Nanobody mutations against a Campylobacter DUF5666 domain-containing protein

Target, DUF5666 domain-containing protein from Campylobacter: MRKIFVLISVCGAFFGGDLKLDFVSGDGLNLMINSKNYLALEKPCAGWKTGDEIEIIDGDKNAKCLEAVVLNLKTKTTCRLLCDAK

Starting nanobody, numbered sequentially along the chain: QVQLQESGGGLVQPGGSLRLSCAASGFTVSDNRMYWVRQAPEKGLEWVSTIRPGGGDTYYKDSVKGRFTVSRDNAKNTLYLQMNSLKPEDAAQYYCAKGPRGSGYGIRSFDSRGQGTQVTVSS

Co-folded model of the target and the binder:
């Protein structure tokens, strides 16, 4: 077992950067992260699956965001998204 | 206090190599998500690479995969970026950075970064 449990005494605050993909459509074009909708901007997020762990590399989860770059920690790929400010 | 000092930049020819160093004090590098970012003139800040705490999984911007390698030396509390097969588009001021990112995520919210080190690729 990795020492994740020691870090997990602050695990929900593992710097808050780790999120899960709440939803991704079969074509990889529609995503939901932290209850907000996103559209793949240039290319589908190929191979991404609901539940994958992700990190927002460029963007702000709590503010209006026109574009975001998201890293999928499982596939080690990024996808460029247009975020919904609602 | 948290401090980061980048070094190892310089002038290289296309195809050349450089190894950047980031000496850290005031925190433990291996306990933190660490980033390399870069900024070219008249361009915004651009993510290059991440190394995660603990097991040290690494991640790279697509255009540098296979050419750049991020690593750390826990005994020296130092982060490294090995840059091979350098191209003119890699020329930039390079910074290492420490999360967390305040109210936002990603490269716009870094807690700390150093003064940077310049990488110049002659063409």

All structures and binding effects here come from computation rather than experiment.

Trial 1. Ser103→Pro changes a binder CDR3 residue that has no stable contact with the target. With proline in place, the binder is predicted to roughly match the starting sequence, which remains the working design. The pose shifts and Pro103 rests against target Leu19, but the added contact brings no evident advantage.

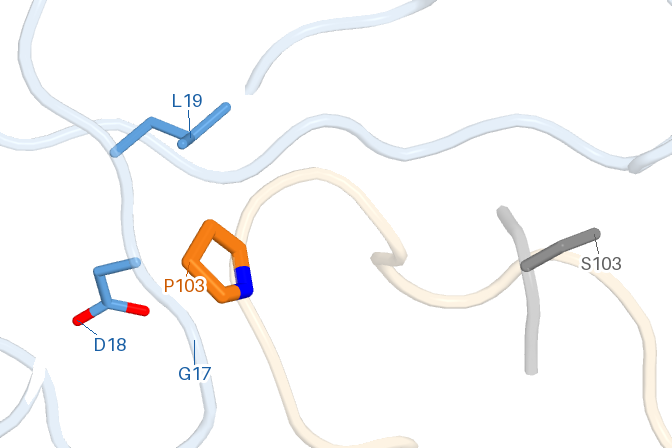
Ser103→Pro near target Gly17, Asp18 and Leu19, overlaid on the new pose, with the old side chain gray, the new one orange and target residues blue. Each close-up shows one of several predicted models, with close polar atoms joined by dashes; the text follows the consensus of the predictions, so the two can differ.

Trial 2. Arg52→Val replaces a CDR2 arginine that forms salt bridges with target Asp18 and Glu55 and leans on Leu73. For predicted binding, the mutation is strongly detrimental. The variant has no reliable pose. A short, nonpolar side chain probably cannot give the acidic pair a polar partner.

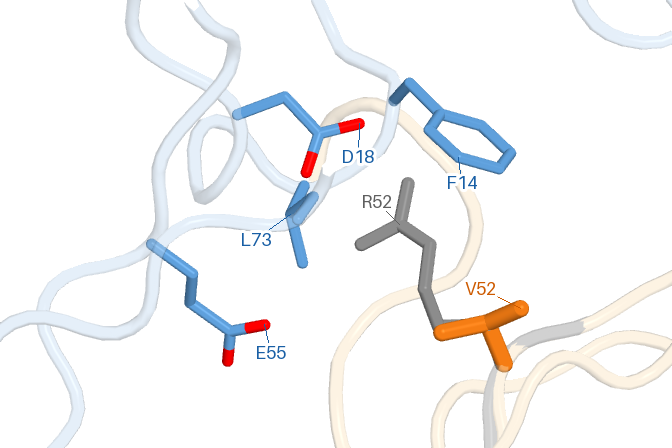
Arg52→Val on the earlier pose, with target Phe14, Asp18, Glu55 and Leu73.

Trial 3. Tyr35→Met and Ile107→Val come together. Binder Tyr35 hydrogen-bonds to target Glu55, while binder Ile107 pairs its backbone with target Ile57 and touches Asp58. Applied to this binder, the pair is predicted to be very harmful to binding. No dependable pose emerges. Losing the tyrosine hydroxyl is a plausible cause, but its effect cannot be separated from that of shortening residue 107.

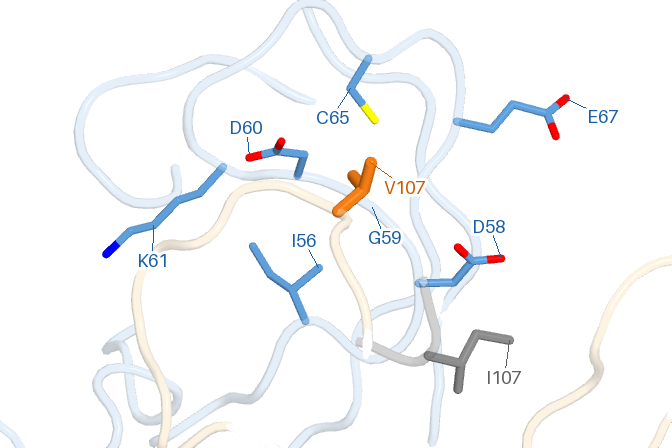
Ile107→Val on the earlier pose, with target residues including Ile56, Asp58 and Lys61.

Trial 4. Arg101→Lys alters a CDR3 residue that only grazes target Gly17. With lysine in place, the binder is expected to perform about as well as the working design, and the mutation is not kept. Lys101 makes no lasting contact, suggesting that this charge-preserving swap lies at the margin of the interface.

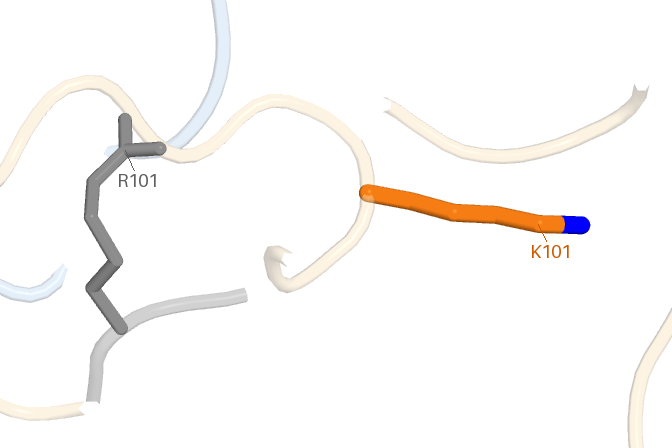
Arg101→Lys on the new pose, with no target residue near enough to draw.

Trial 5. Arg52→Ala removes most of the side chain that reaches target Asp18, Glu55 and Leu73. As far as modelled binding goes, the mutation is detrimental, though less severely than valine. The variant cannot be placed with confidence. Alanine presumably also lacks reach and a polar group, and the contacts do not explain its milder penalty.

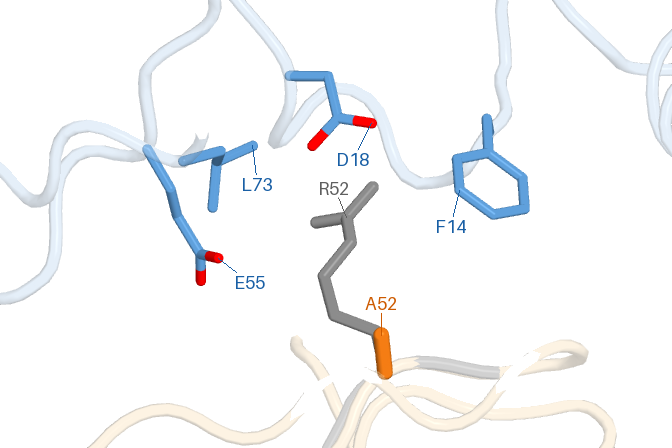
Arg52→Ala on the earlier pose, with target Phe14, Asp18, Glu55 and Leu73.

Trial 6. Gly102→Glu and Ser103→Pro change adjacent CDR3 residues, neither in steady contact with the target. Together they are predicted to be highly beneficial for binding, and the variant becomes the working design. In a shifted pose, Glu102 forms a salt bridge with target Lys61, and Pro103 brushes target Gly17 and Lys61. Binder Gly104 gains a backbone hydrogen bond with that lysine, and binder Tyr105 meets target Asp60. Proline alone is neutral in trial 1, so the gain likely comes from the glutamate's complementary charge, possibly helped by proline stiffening the loop.

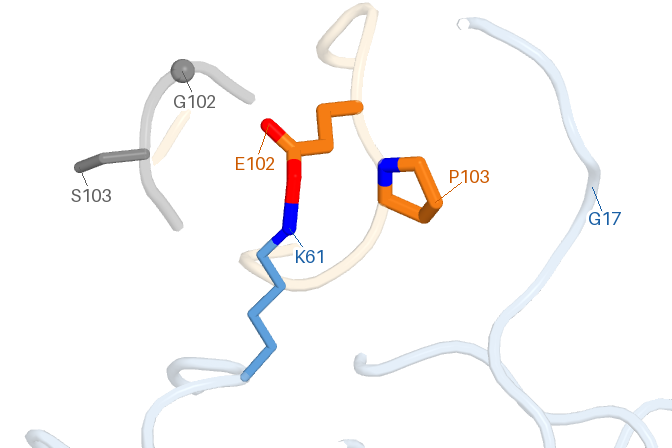
Gly102→Glu and Ser103→Pro on the new pose, with target Gly17 and Lys61.

Trial 7. Ile107→His replaces the CDR3 residue that pairs with the backbone of target Ile57 and lies against Asp58. With histidine in place, the binder is predicted to fall far below the working design. His107 hydrogen-bonds to the Ile57 backbone, but the pose moves. Binder Tyr105 gains contact with target Ile56, while binder Arg52 loses target Leu73 and binder Gly104 loses its bond to target Lys61. The polar ring may fit poorly beside this strand and displace the loop.

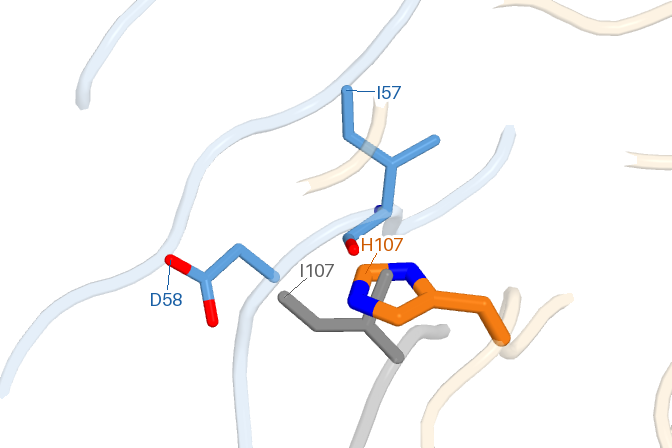
Ile107→His with target Ile57 and Asp58.

Trial 8. Arg33→Tyr and Tyr35→Phe both affect CDR1, where Arg33 forms a salt bridge with target Asp18 and Tyr35 hydrogen-bonds to target Glu55. In terms of computed binding, the combination is strongly detrimental. No trustworthy pose results. Removing both a positive charge and a hydroxyl probably leaves the acidic patch short of partners, although neither mutation is isolated.

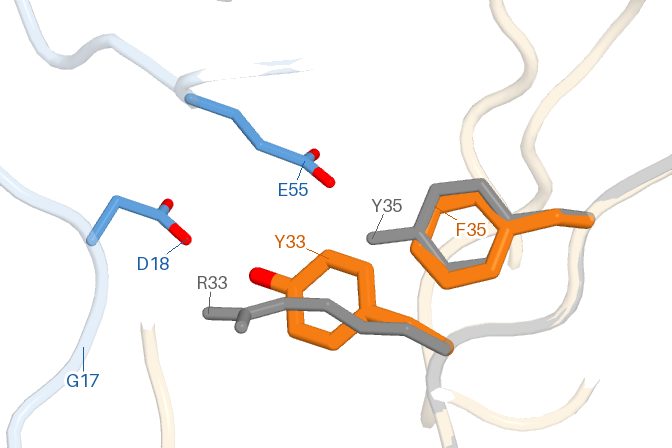
Arg33→Tyr and Tyr35→Phe on the earlier pose, with target Gly17, Asp18 and Glu55.

Trial 9. Gly104→Asp and Arg108→Ser alter CDR3. Gly104 shares a backbone hydrogen bond with target Lys61, and Arg108 lies against target Asp58 in a salt bridge. Applied to the working design, these mutations are predicted to weaken binding greatly. The binder's placement becomes uncertain. Adding an acid and removing a base may be unfavorable near Asp58, and the loop may also need glycine's flexibility.

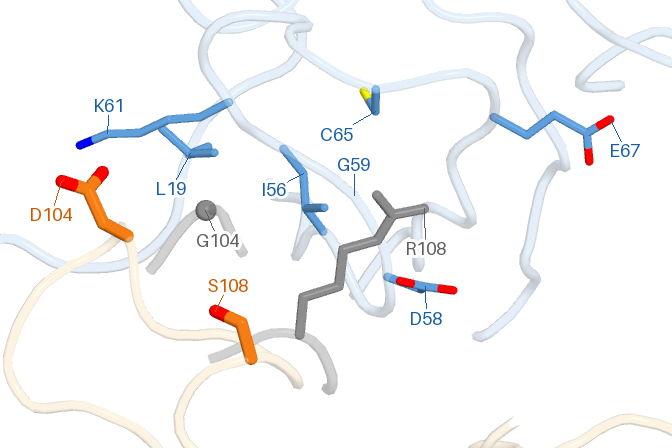
Gly104→Asp and Arg108→Ser on the earlier pose, with target residues including Ile56, Asp58 and Lys61.

Trial 10. Arg52→Met puts a long, uncharged side chain where arginine meets target Asp18, Glu55 and Leu73. With methionine in place, the binder is expected to underperform the working design by a wide margin. Met52 holds no stable contact and the pose shifts. Binder Glu102 and Gly104 lose their bonds to target Lys61, and binder Tyr105 leaves target Asp60. Length alone seems insufficient at position 52, perhaps because the site calls for a hydrogen-bond donor.

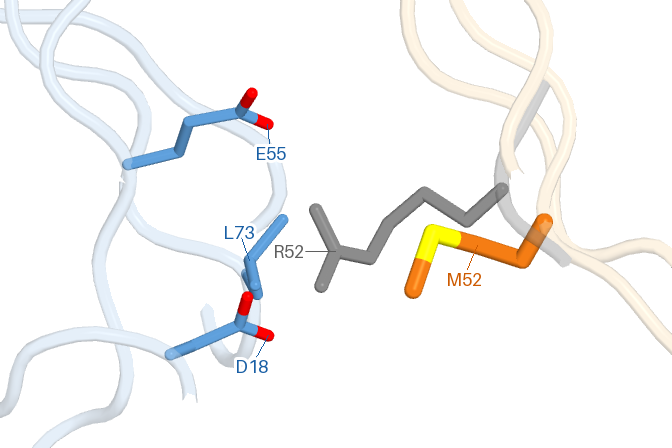
Arg52→Met with target Asp18, Glu55 and Leu73.

Trial 11. Arg52→Tyr puts an uncharged aromatic residue in place of the same arginine, with its salt bridges to target Asp18 and Glu55 and its contact with Leu73. For predicted binding, the mutation is highly beneficial, and it joins the working design. Tyr52 hydrogen-bonds to Glu55 and keeps the Leu73 contact, while binder Arg33 now also rests against Glu55. Positive charge is apparently dispensable at position 52. Unlike valine, alanine and methionine, both arginine and tyrosine combine reach with a hydrogen-bond donor, and the more rigid tyrosine may hold its donor in place better.

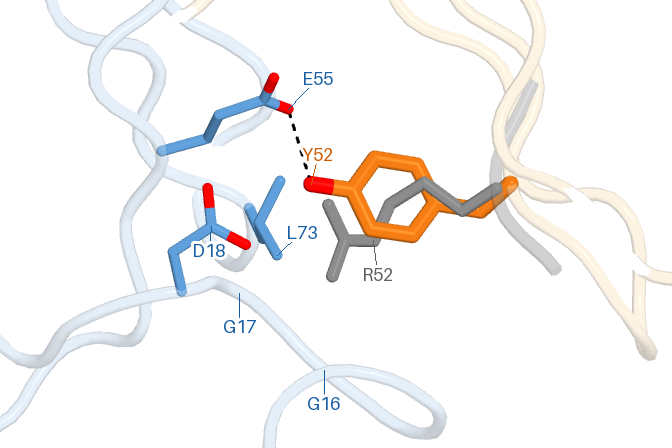
Arg52→Tyr with target Gly16, Gly17, Asp18, Glu55 and Leu73.

Trial 12. Tyr105→Ala trims a CDR3 side chain that lies across target Asp60 and Lys61 and hydrogen-bonds to Asn62. Applied to this binder, it is predicted to be very detrimental. Ala105 has no persistent contact, and the pose changes. Binder Ile107 gains packing with target Ile57, but three binder–target contacts disappear: the Glu102–Lys61 salt bridge, the Gly106–Ile56 backbone bond and the Arg108–Gly59 packing. The ring likely braces CDR3 against this target loop.

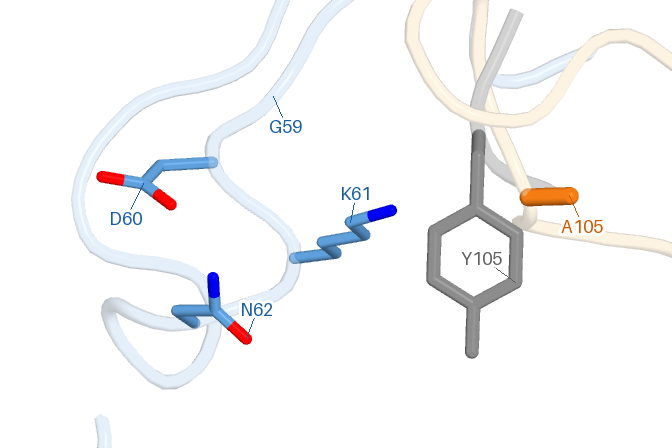
Tyr105→Ala with target Gly59, Asp60, Lys61 and Asn62.

Trial 13. Gly104→Glu and Ile107→Leu change residues whose backbones bond to target Lys61 and Ile57, respectively, with Ile107 also touching target Asp58. With both in place, the binder is predicted to do much worse than the working design. No convincing pose is found. As in trial 9, an acidic side chain at position 104 may disturb the loop, but leucine's different branching could also be responsible.

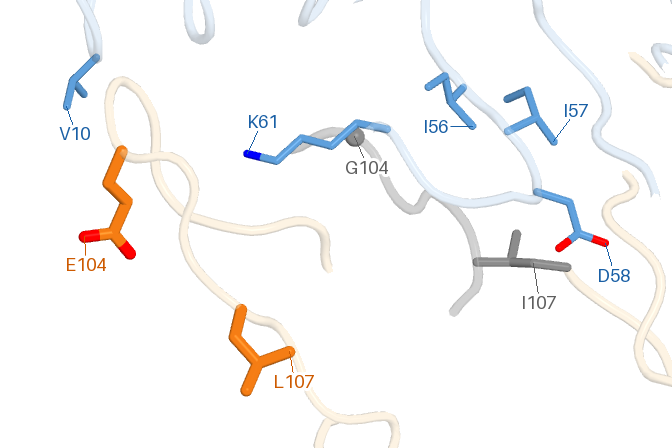
Gly104→Glu and Ile107→Leu on the earlier pose, with target residues including Ile57, Asp58 and Lys61.

Trial 14. Ile107→Tyr enlarges the residue that bonds to the backbone of target Ile57 and touches Asp58. As far as modelled binding goes, the mutation is strongly detrimental. Tyr107 contacts both residues and hydrogen-bonds to Asp58, but the backbone pairing with Ile57 is gone. Histidine loses that pairing too, suggesting that rings here disrupt an alignment that their new contacts cannot replace.

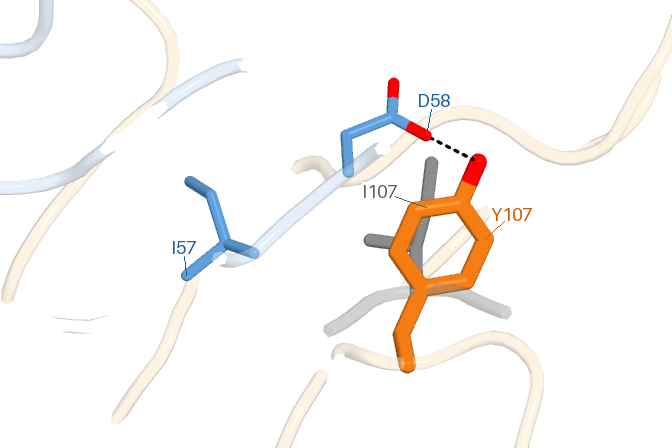
Ile107→Tyr with target Ile57 and Asp58.

Trial 15. Arg33→Lys exchanges one base for another in CDR1, where arginine forms salt bridges with target Asp18 and Glu55 and lies against the latter. In this binder, the exchange is predicted to impair binding severely. Lys33 keeps both salt bridges but loses the packing against Glu55. Arginine's broad, flat guanidinium group may suit the two acids better, though so small a contact change only partly explains the drop.

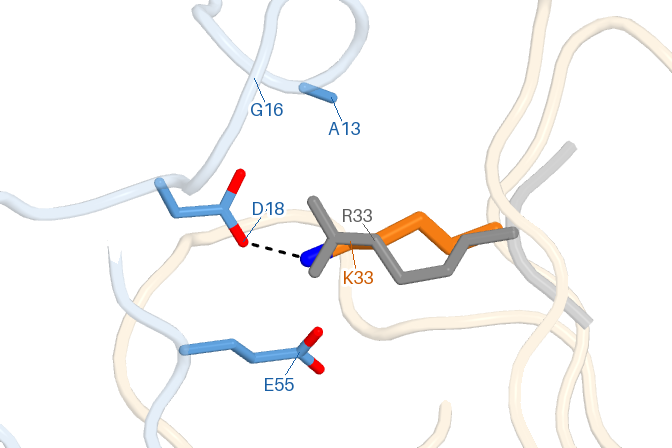
Arg33→Lys with target Ala13, Gly16, Asp18 and Glu55.

Trial 16. Tyr59→Leu replaces a CDR2 ring seated against target Leu71, Leu73 and Lys76. With leucine in place, the binder is expected to trail far behind the working design. Its pose is too uncertain to assign contacts. Leucine is hydrophobic but probably lacks the breadth to cover the two target leucines and the lysine's aliphatic stem.

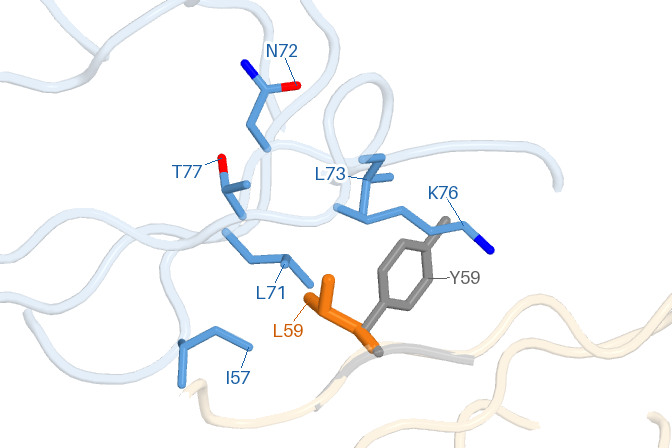
Tyr59→Leu on the earlier pose, with target residues including Leu71, Leu73 and Lys76.

Trial 17. Tyr35→Phe accompanies Gly104→Pro. Binder Tyr35 touches and hydrogen-bonds to target Glu55, and binder Gly104 pairs with the backbone of target Lys61. For computed binding, the pair is highly detrimental. The variant settles into no reliable pose. Phenylalanine lacks the hydroxyl, while proline restricts the backbone and removes its amide hydrogen, so either or both could account for the loss.

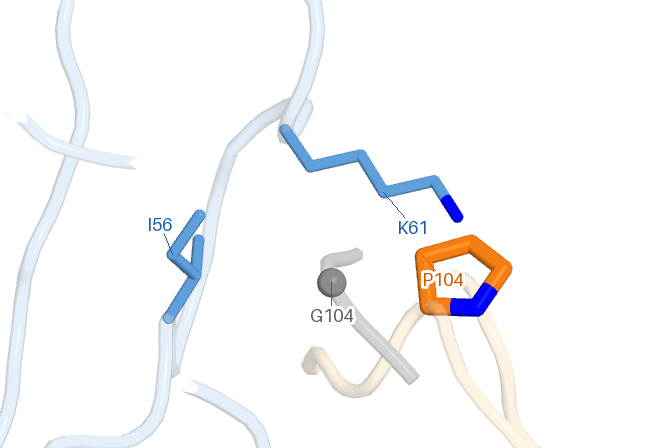
Gly104→Pro on the earlier pose, with target Ile56 and Lys61.

The best design overall is that of trial 11, carrying Arg52→Tyr, Gly102→Glu and Ser103→Pro. It has a confidently modelled interface and is predicted to bind far better than the starting nanobody.

Final design: QVQLQESGGGLVQPGGSLRLSCAASGFTVSDNRMYWVRQAPEKGLEWVSTIYPGGGDTYYKDSVKGRFTVSRDNAKNTLYLQMNSLKPEDAAQYYCAKGPREPGYGIRSFDSRGQGTQVTVSS

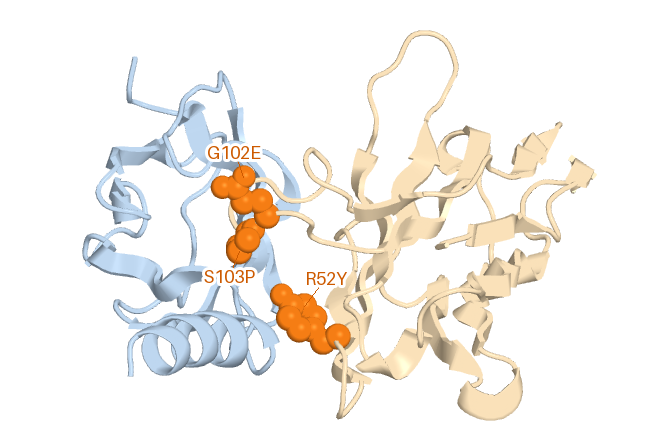
The final complex, with the target pale blue, the binder pale orange, and the mutated Tyr52, Glu102 and Pro103 side chains as orange spheres.

The predictions favor hydrogen-bond donors around the target's acidic Asp18 and Glu55: arginine rather than lysine at binder position 33, and tyrosine over arginine at 52. Binder Tyr35 also bonds to Glu55, though it is never changed alone. They favor tyrosine at binder position 59, against target Leu71, Leu73 and Lys76, and at 105, against the target loop from Asp60 to Asn62. In CDR3, they favor Glu102 alongside Pro103, giving target Lys61 an acidic partner.

Binder Gly104, Gly106 and Ile107 supply backbone bonds to target Lys61, Ile56 and Ile57, respectively, and binder Arg108 pairs with target Asp58. In the binder framework, the untested Trp47 contacts target Ile57 and Thr78, and the untested Lys65 bonds to the backbone of target Lys76. The predictions disfavor side chains without a donor at binder position 52, rings at 107, and loss of the rings at 59 or 105. Replacing binder Tyr35, Gly104 or Arg108 also looks risky, although that evidence comes only from paired mutations.